# Fitting a minibinder to a streptococcal DUF6630 protein

The surface this binder covers is a patchwork of loops, helices and short strands, rich in aspartate and glutamate. It belongs to a DUF6630 domain-containing protein from Streptococcus, and the binder is a 77-residue helical miniprotein. Every structure and outcome here comes from computational prediction, not measurement.

Target sequence: MRTSEIYLEIAPLLTSNQEILESLKVCFETPQTYFQEHADRYDERCIDAEDDEARLQWIGLADELLESGSFVELDWNTEKEDFLYELESLVVKYKLPLQEEWFKEDGDIPLWAQTLDQEWESRGFCLAAMDIDSDSYVLFPCQVRDLSSLITLSQKVNQRFDYAKNM

Starting binder: SAERERLARRAQRYIFRLLRREFGESREPLTREELREVRAEIGPEVLAEISDDADVKAFGRELGARIIARVLRRRRR

Folding the sequences together gives this model.
Amino acid sequence: MRTSEIYLEIAPLLTSNQEILESLKVCFETPQTYFQEHADRYDERCIDAEDDEARLQWIGLADELLESGSFVELDWNTEKEDFLYELESLVVKYKLPLQEEWFKEDGDIPLWAQTLDQEWESRGFCLAAMDIDSDSYVLFPCQVRDLSSLITLSQKVNQRFDYAKNM
Amino acid sequence: SAERERLARRAQRYIFRLLRREFGESREPLTREELREVRAEIGPEVLAEISDDADVKAFGRELGARIIARVLRRRRR
């Protein structure tokens, strides 16, 4: 299966927005064209046109979903209060509970993600992450069934989706 | 300055990407302990050395190479 075909299986698991899916089709099928249309996004990450197409495709996916509000990106040293604040809009969308008292004061994002996976287990949800080789975490709530598919598909393109607790 | 801070953030991201590539493609991946050490080192070292007019990639390659060498030295213990 071609790389672009694998990405076209990944994107619908992450969004149903047709405008975003059409933009991502350009990203996956013609990444140099997508780069020219979105150069500012890539420049913020110090990515040039000379970078390989795999990086252009993966980062384009991440940034589309970050800009649409489907993902959040948090620094590795984010405090608990900011973690909860940034996740609030995402958990409301899925009607997932989020209680401050669940989380240890001096934890970190992987530890807090482990707690969320435990609390959301009965609803079939977890906190997922997209590994973009950053010292930040790209995070999203995800059905466990969908994350299983995302993990398998991302391996086929030499990239990584995983549980946030495993980052 | 604001420009220096912007360049520093871009350099920090670029250096981290170089490290992940080096220790994911050519060598054993960074351990969680090594990641923690590197994360704590990159920011201050970038801020200490970067100029307002830096070529971020050239700067990042030079500083990144020093950090890579430091990680490898630690592994030899």
């Amino acid at each position: 299966m071609r790389t672009s075909e694998i990405y076209l299986e990944i994107a619908p698991l992450l969004t149903s927005n047709q405008e975003i899916l059409e933009s991502l089709k350009v990203c996956f099928e013609t990444p140099q064209t997508y780069f020219q249309e979105h150069a500012d996004r890539y420049d913020e990450r110090c990515i040039d046109a000379e970078d390989d197409e795999a990086r252009l495709q993966w980062i384009g996916l991440a940034d589309e979903l970050l800009e649409s509000g489907s993902f959040v990106e948090l620094d590795w040293n984010t405090e608990k209060e900011d973690f909860l604040y940034e996740l609030e809009s995402l958990v409301v969308k899925y009607k997932l509970p989020l209680q401050e008292e669940w989380f240890k004061e001096d934890g970190d994002i992987p530890l807090w993600a482990q707690t969320l996976d435990q609390e959301w287990e009965s609803r079939g949800f977890c906190l997922a992450a997209m590994d973009i080789d950053s010292d930040s975490y790209v995070l999203f709530p995800c059905q466990v069934r969908d994350l299983s598919s995302l993990i398998t598909l991302s391996q086929k393109v030499n990239q990584r989706f995983d549980y946030a607790k495993n980052m | 300055s604001a420009e220096r801070e912007r360049l520093a953030r871009r350099a920090q991201r670029y250096i981290f990407r170089l490290l992940r590539r080096e220790f994911g493609e050519s060598r054993e991946p960074l351990t969680r302990e090594e990641l923690r050490e590197v994360r704590a080192e990159i920011g201050p070292e970038v801020l200490a050395e970067i100029s307002d007019d830096a070529d971020v990639k050239a700067f990042g390659r030079e500083l990144g190479a020093r950090i890579i060498a430091r990680v490898l030295r630690r592994r030899r213990r």

Each step makes its swaps on the running best and is compared with it.

## R32Y + K57H

Q: What happens when binder helices 2 and 3 each trade a basic residue for a ring?

A: The variant is far inferior by the score, with no reliable placement on the target. Binder R32 only grazed target P110, but K57 lay against target C46 and formed salt bridges with D48 and D51. Histidine, shorter and mostly neutral, probably cannot replace those bridges, though either swap could be responsible.

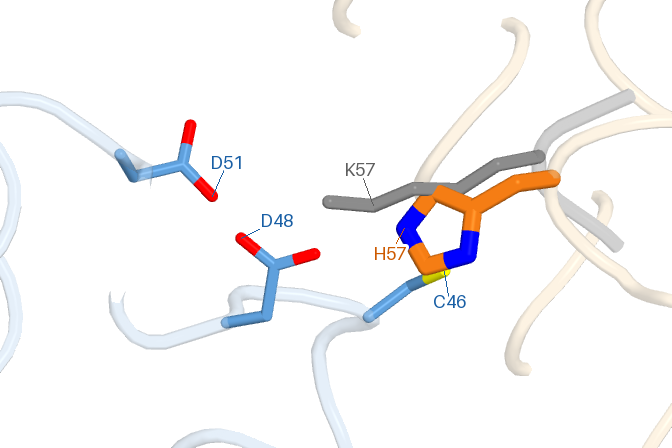
K57H beside target C46, D48 and D51, with the old side chain gray, the new one orange and target residues blue. Throughout, dashed lines are the polar contacts of just the one model drawn; only those that persist from model to model count as bonds in the text.

## R21F + V56Y

Q: How do aromatics fare on helices 1 and 3?

A: They are predicted to be very harmful, leaving the binder's position uncertain. Phenylalanine removes binder R21's charge, which sat near the similarly charged target R55. Tyrosine replaces a compact valine resting on target C46 and may crowd that spot.

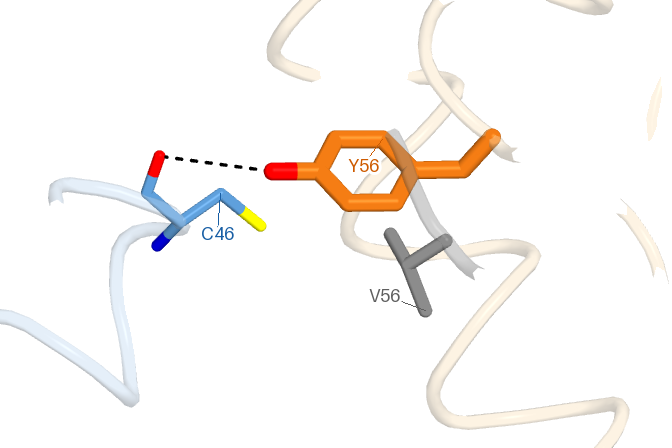
V56Y next to target C46.

## R21Q + R39K

Q: What if glutamine and lysine replace arginines on helices 1 and 2?

A: This design is predicted to bind much more tightly and becomes the running best. Neutral Q21 just brushes target R55, plausibly easing repulsion. Binder K39 keeps the arginine's packing on target W76 and D135, while binder R13 gains a salt bridge to target D75. Neither swap can claim the gain alone.

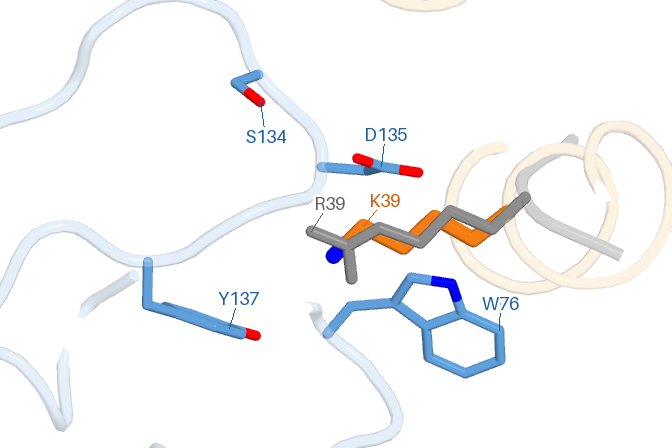
R39K with target W76, S134, D135 and Y137.

## F16K + R17A

Q: Can neighbors on helix 1 become lysine and alanine?

A: The pair is expected to reduce affinity sharply, and no dependable complex emerges. Binder F16 covered the target's D133–D135 loop, while R17 hydrogen-bonded to the backbone of target R45 and C46. Alanine cannot make those side-chain bonds, and lysine lacks the ring's flat surface.

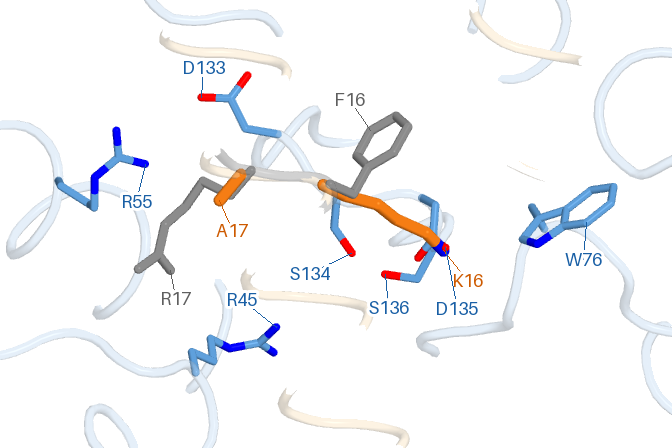
F16K + R17A laid onto the earlier design's pose, near target R45, R55, W76 and D133–S136.

## F16W + R17H

Q: What about tryptophan and histidine at those same positions?

A: By the score, this is far inferior. Binder W16 packs on target S134 and D135 but misses D133. H17 hydrogen-bonds to target R55 and, through its backbone, to D133, yet gives up the bonds to R45 and C46. Binder Q12 and R13 also lose their links to target D135 and D75, and the new contacts apparently do not compensate.

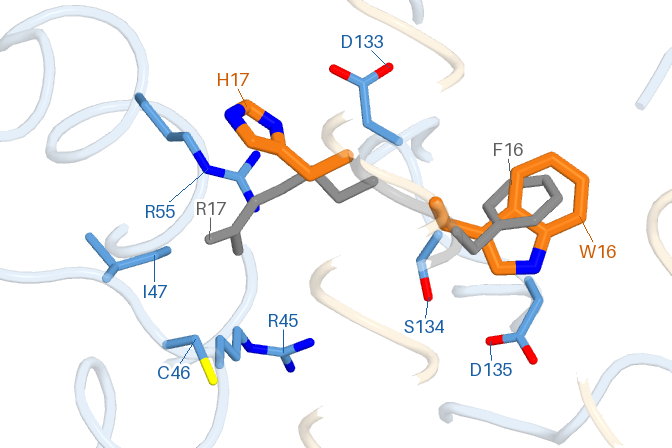
F16W + R17H among target R45–I47, R55 and D133–D135.

## Q12W + F16Y

Q: How does helix 1 respond to tryptophan and tyrosine a turn apart?

A: Weaker binding is predicted. Binder Y16 preserves the phenylalanine's packing, but W12 scarcely reaches target D135, which glutamine hydrogen-bonded. Binder R13 also loses its bridges to target E73 and D75. The contacts make tryptophan the likelier cause.

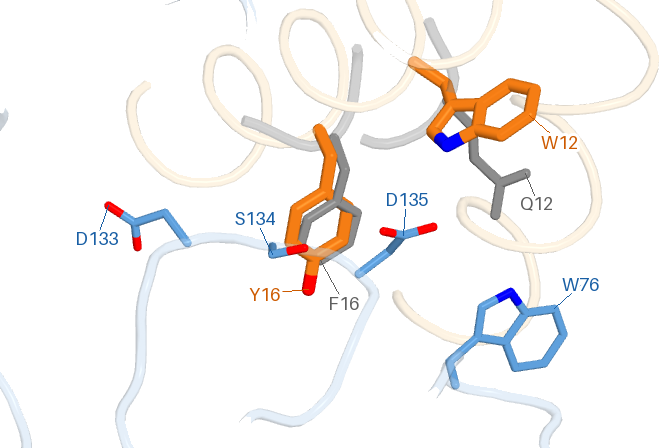
Q12W + F16Y near target W76 and D133–D135.

## Q12M + R17D + K39E

Q: What comes of methionine and aspartate on helix 1, with glutamate on helix 2?

A: A large drop in affinity is expected, and the model cannot settle on a pose. Methionine forfeits glutamine's polar amide beside target D135, and aspartate lacks binder R17's hydrogen-bond donors. Two charge reversals also seem ill-suited to this acidic surface.

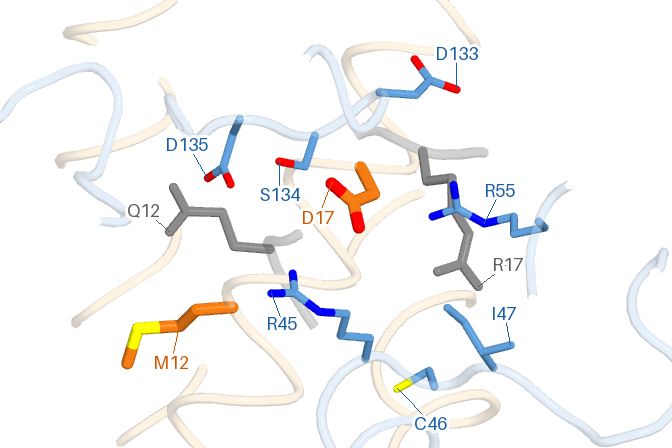
Q12M + R17D beside target R45–I47, R55 and D133–D135.

## Q12L + Q21R + K39E

Q: And if that helix 2 glutamate accompanies leucine and arginine on helix 1?

A: The combination is predicted to be strongly harmful. Binder L12 loses the hydrogen bond to target D135, and R21 again puts positive charge near target R55. E39 still packs on target W76 and D135, but binder R13 loses target D75 and F16 slips off D133. The blame may be shared.

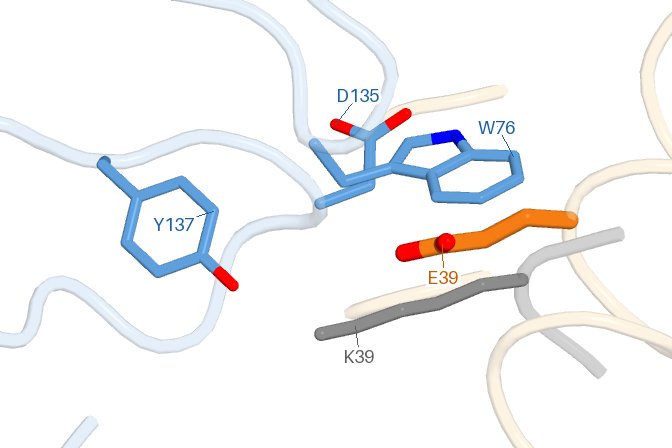
K39E with target W76, D135 and Y137.

## Q12R + L19V + R36D

Q: What do arginine and valine on helix 1, plus aspartate on helix 2, bring?

A: They are expected to enhance affinity, and all three enter the running best. Binder R12 replaces one hydrogen bond with salt bridges to target D75 and D135, and binder R9 gains a bridge to target E44. Binder positions 19 and 36 make no lasting target contact before or after. A long cation reaching two carboxylates is the likeliest explanation, though it is not tested alone.

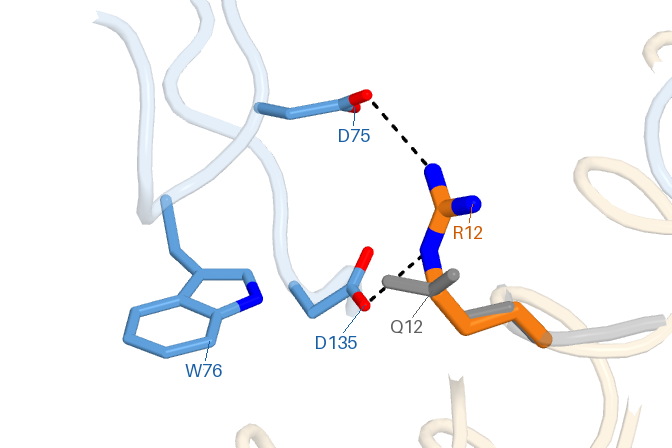
Q12R beside target D75, W76 and D135.

## A40R + G64A

Q: Do larger side chains on helices 2 and 3 matter?

A: The score is essentially unchanged. Binder R40 rests on target W76 as alanine did, and position 64 has no consistent target contact.

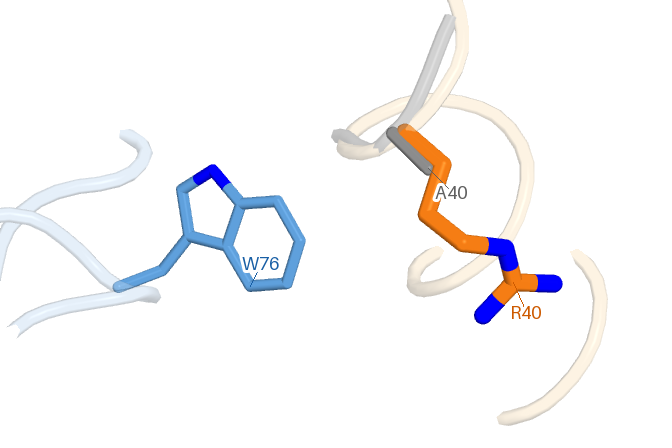
A40R against target W76.

## A40R + A54V

Q: What if A40R comes with a valine in a binder loop?

A: The swaps are predicted to be harmless but bring no gain. Binder R40 again meets target W76, while residue 54 stays out of the interface.

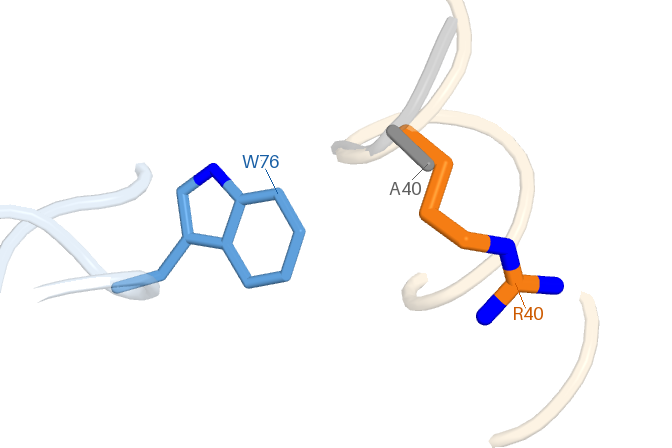
A40R and target W76.

## S26N + A40R

Q: How does A40R fare with asparagine in another loop?

A: Predicted binding is about the same. Binder residue 26 has no regular target partner, and arginine's extra length at 40 seems to add nothing on target W76.

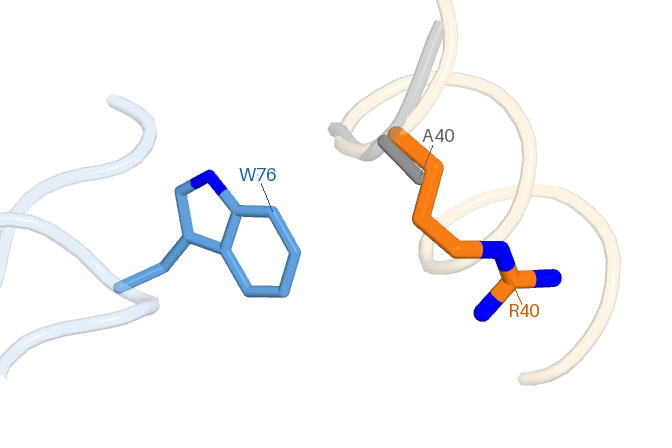
A40R next to target W76.

## R12Y + F16L + R20K

Q: What follows from swaps on three successive turns of helix 1?

A: The variant is predicted to bind far more weakly. Binder Y12 hydrogen-bonds to target D135 but loses both salt bridges. L16 touches only D135 of the three target residues phenylalanine covered. K20 keeps the bridge to target D133 and drops D131. Each swap thins the hold on the same loop, so the losses may add up.

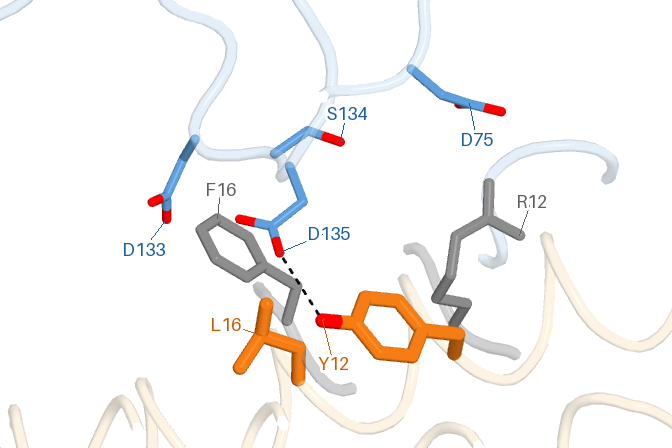
R12Y + F16L near target D75 and D133–D135.

## Q21R + K39R

Q: What if the original arginines return to binder positions 21 and 39?

A: The score shows little difference. Binder R21 again sits near target R55, while R39 keeps target W76, adds packing on D135 and hydrogen-bonds to Y137. These effects may offset each other, or the pair's earlier advantage may depend on the surrounding sequence.

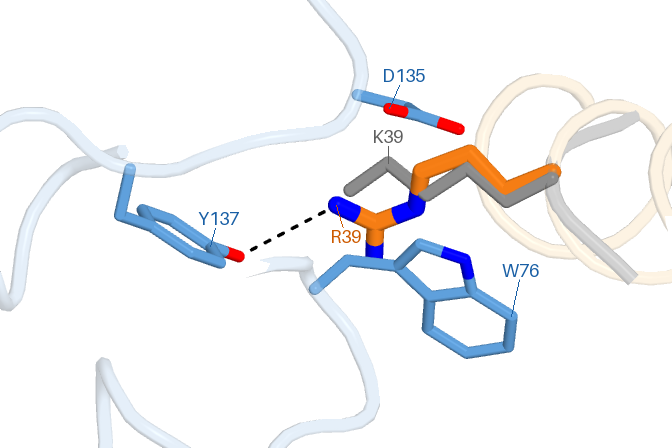
K39R with target W76, D135 and Y137.

## F16Y + A40I

Q: How do tyrosine on helix 1 and isoleucine on helix 2 compare with the running best?

A: No real change in affinity is expected. Binder Y16 covers target D133–D135 like phenylalanine, and I40 keeps the contact with target W76. This supports suspecting tryptophan in the earlier Q12W + F16Y, although the background differs.

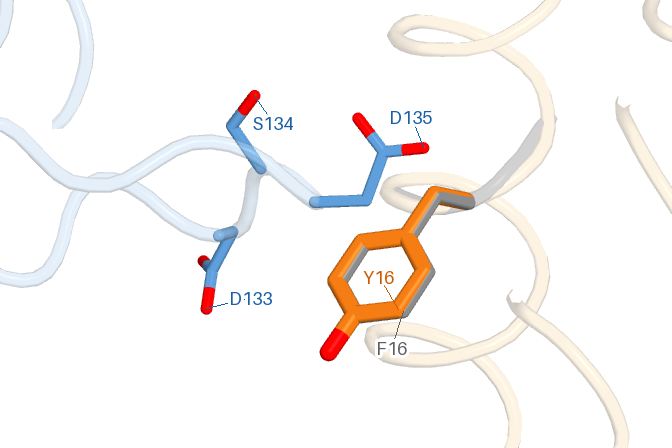
F16Y over target D133, S134 and D135.

## Q21R + K39Y + K57R

Q: What about arginines on helices 1 and 3, with tyrosine on helix 2?

A: The result is far inferior by the score. Binder R21 bridges to target D51 while remaining near R55, Y39 packs on target W76 and D135, and R57 adds target D43 to the bridge with D48. The contacts do not explain the drop.

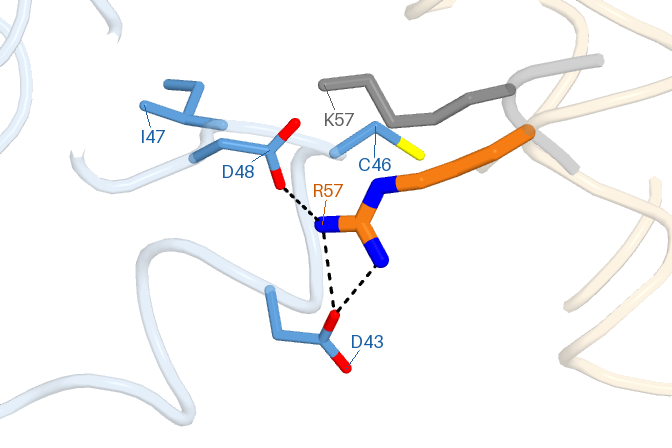
K57R among target D43, C46, I47 and D48.

## K39E + K57R

Q: What if K57R is paired with glutamate on helix 2?

A: This is predicted to be neutral. Binder R57 again bridges target D43 and D48, and E39 packs on target W76 and D135, so position 39 apparently need not be positive. Since Q21R and K57R each appear in a neutral variant, the previous loss may reflect K39Y or that particular combination.

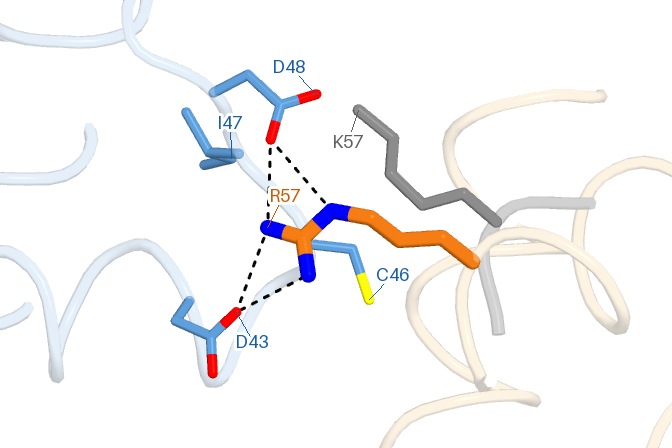
K57R with target D43, C46, I47 and D48.

## What the target wants

The best design carries Q12R + L19V + R21Q + R36D + R39K. It is far superior to the start by the score, with a confidently modelled interface.

Final binder: SAERERLARRARRYIFRLVRQEFGESREPLTREELDEVKAEIGPEVLAEISDDADVKAFGRELGARIIARVLRRRRR

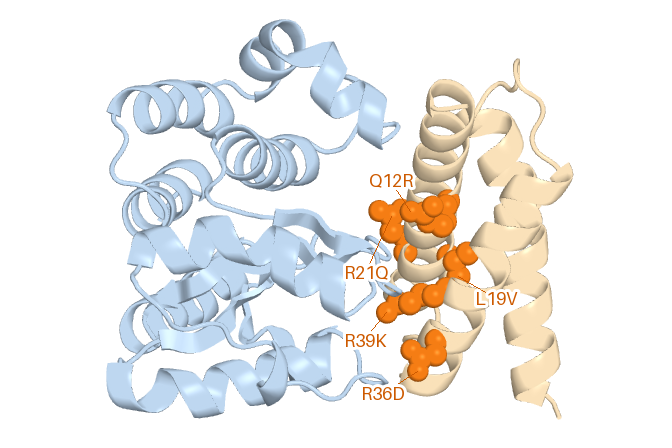
The final complex, with the target pale blue, the binder pale orange and side chains that differ from the start as orange spheres.

The predictions favor a helix 1 lined with arginines. Binder R6, R9 and R10 meet target D43 and E44, while R12 bridges target D75 and D135. Binder R13 pairs with target E73 and D75, and R20 with target D131 and D133. Among these, binder position 16 suits phenylalanine or tyrosine over the D133–D135 loop, and 17 suits arginine for its bonds to the target backbone at R45 and C46.

On helix 3, the models favor compact V56 against target C46, with lysine or arginine at 57 reaching target D48. Helix 2 is more permissive beside target W76: binder position 39 can take lysine, arginine or glutamate, and 40 alanine, arginine or isoleucine. Glutamine at binder position 21 avoids like charge near target R55, though arginine can be tolerated.

The predictions argue against hydrophobic or aromatic residues at binder position 12, replacing R17, straying from phenylalanine or tyrosine at 16, and adding rings at 21, 39, 56 or 57. Each warning comes from combined swaps, so individual blame remains an inference.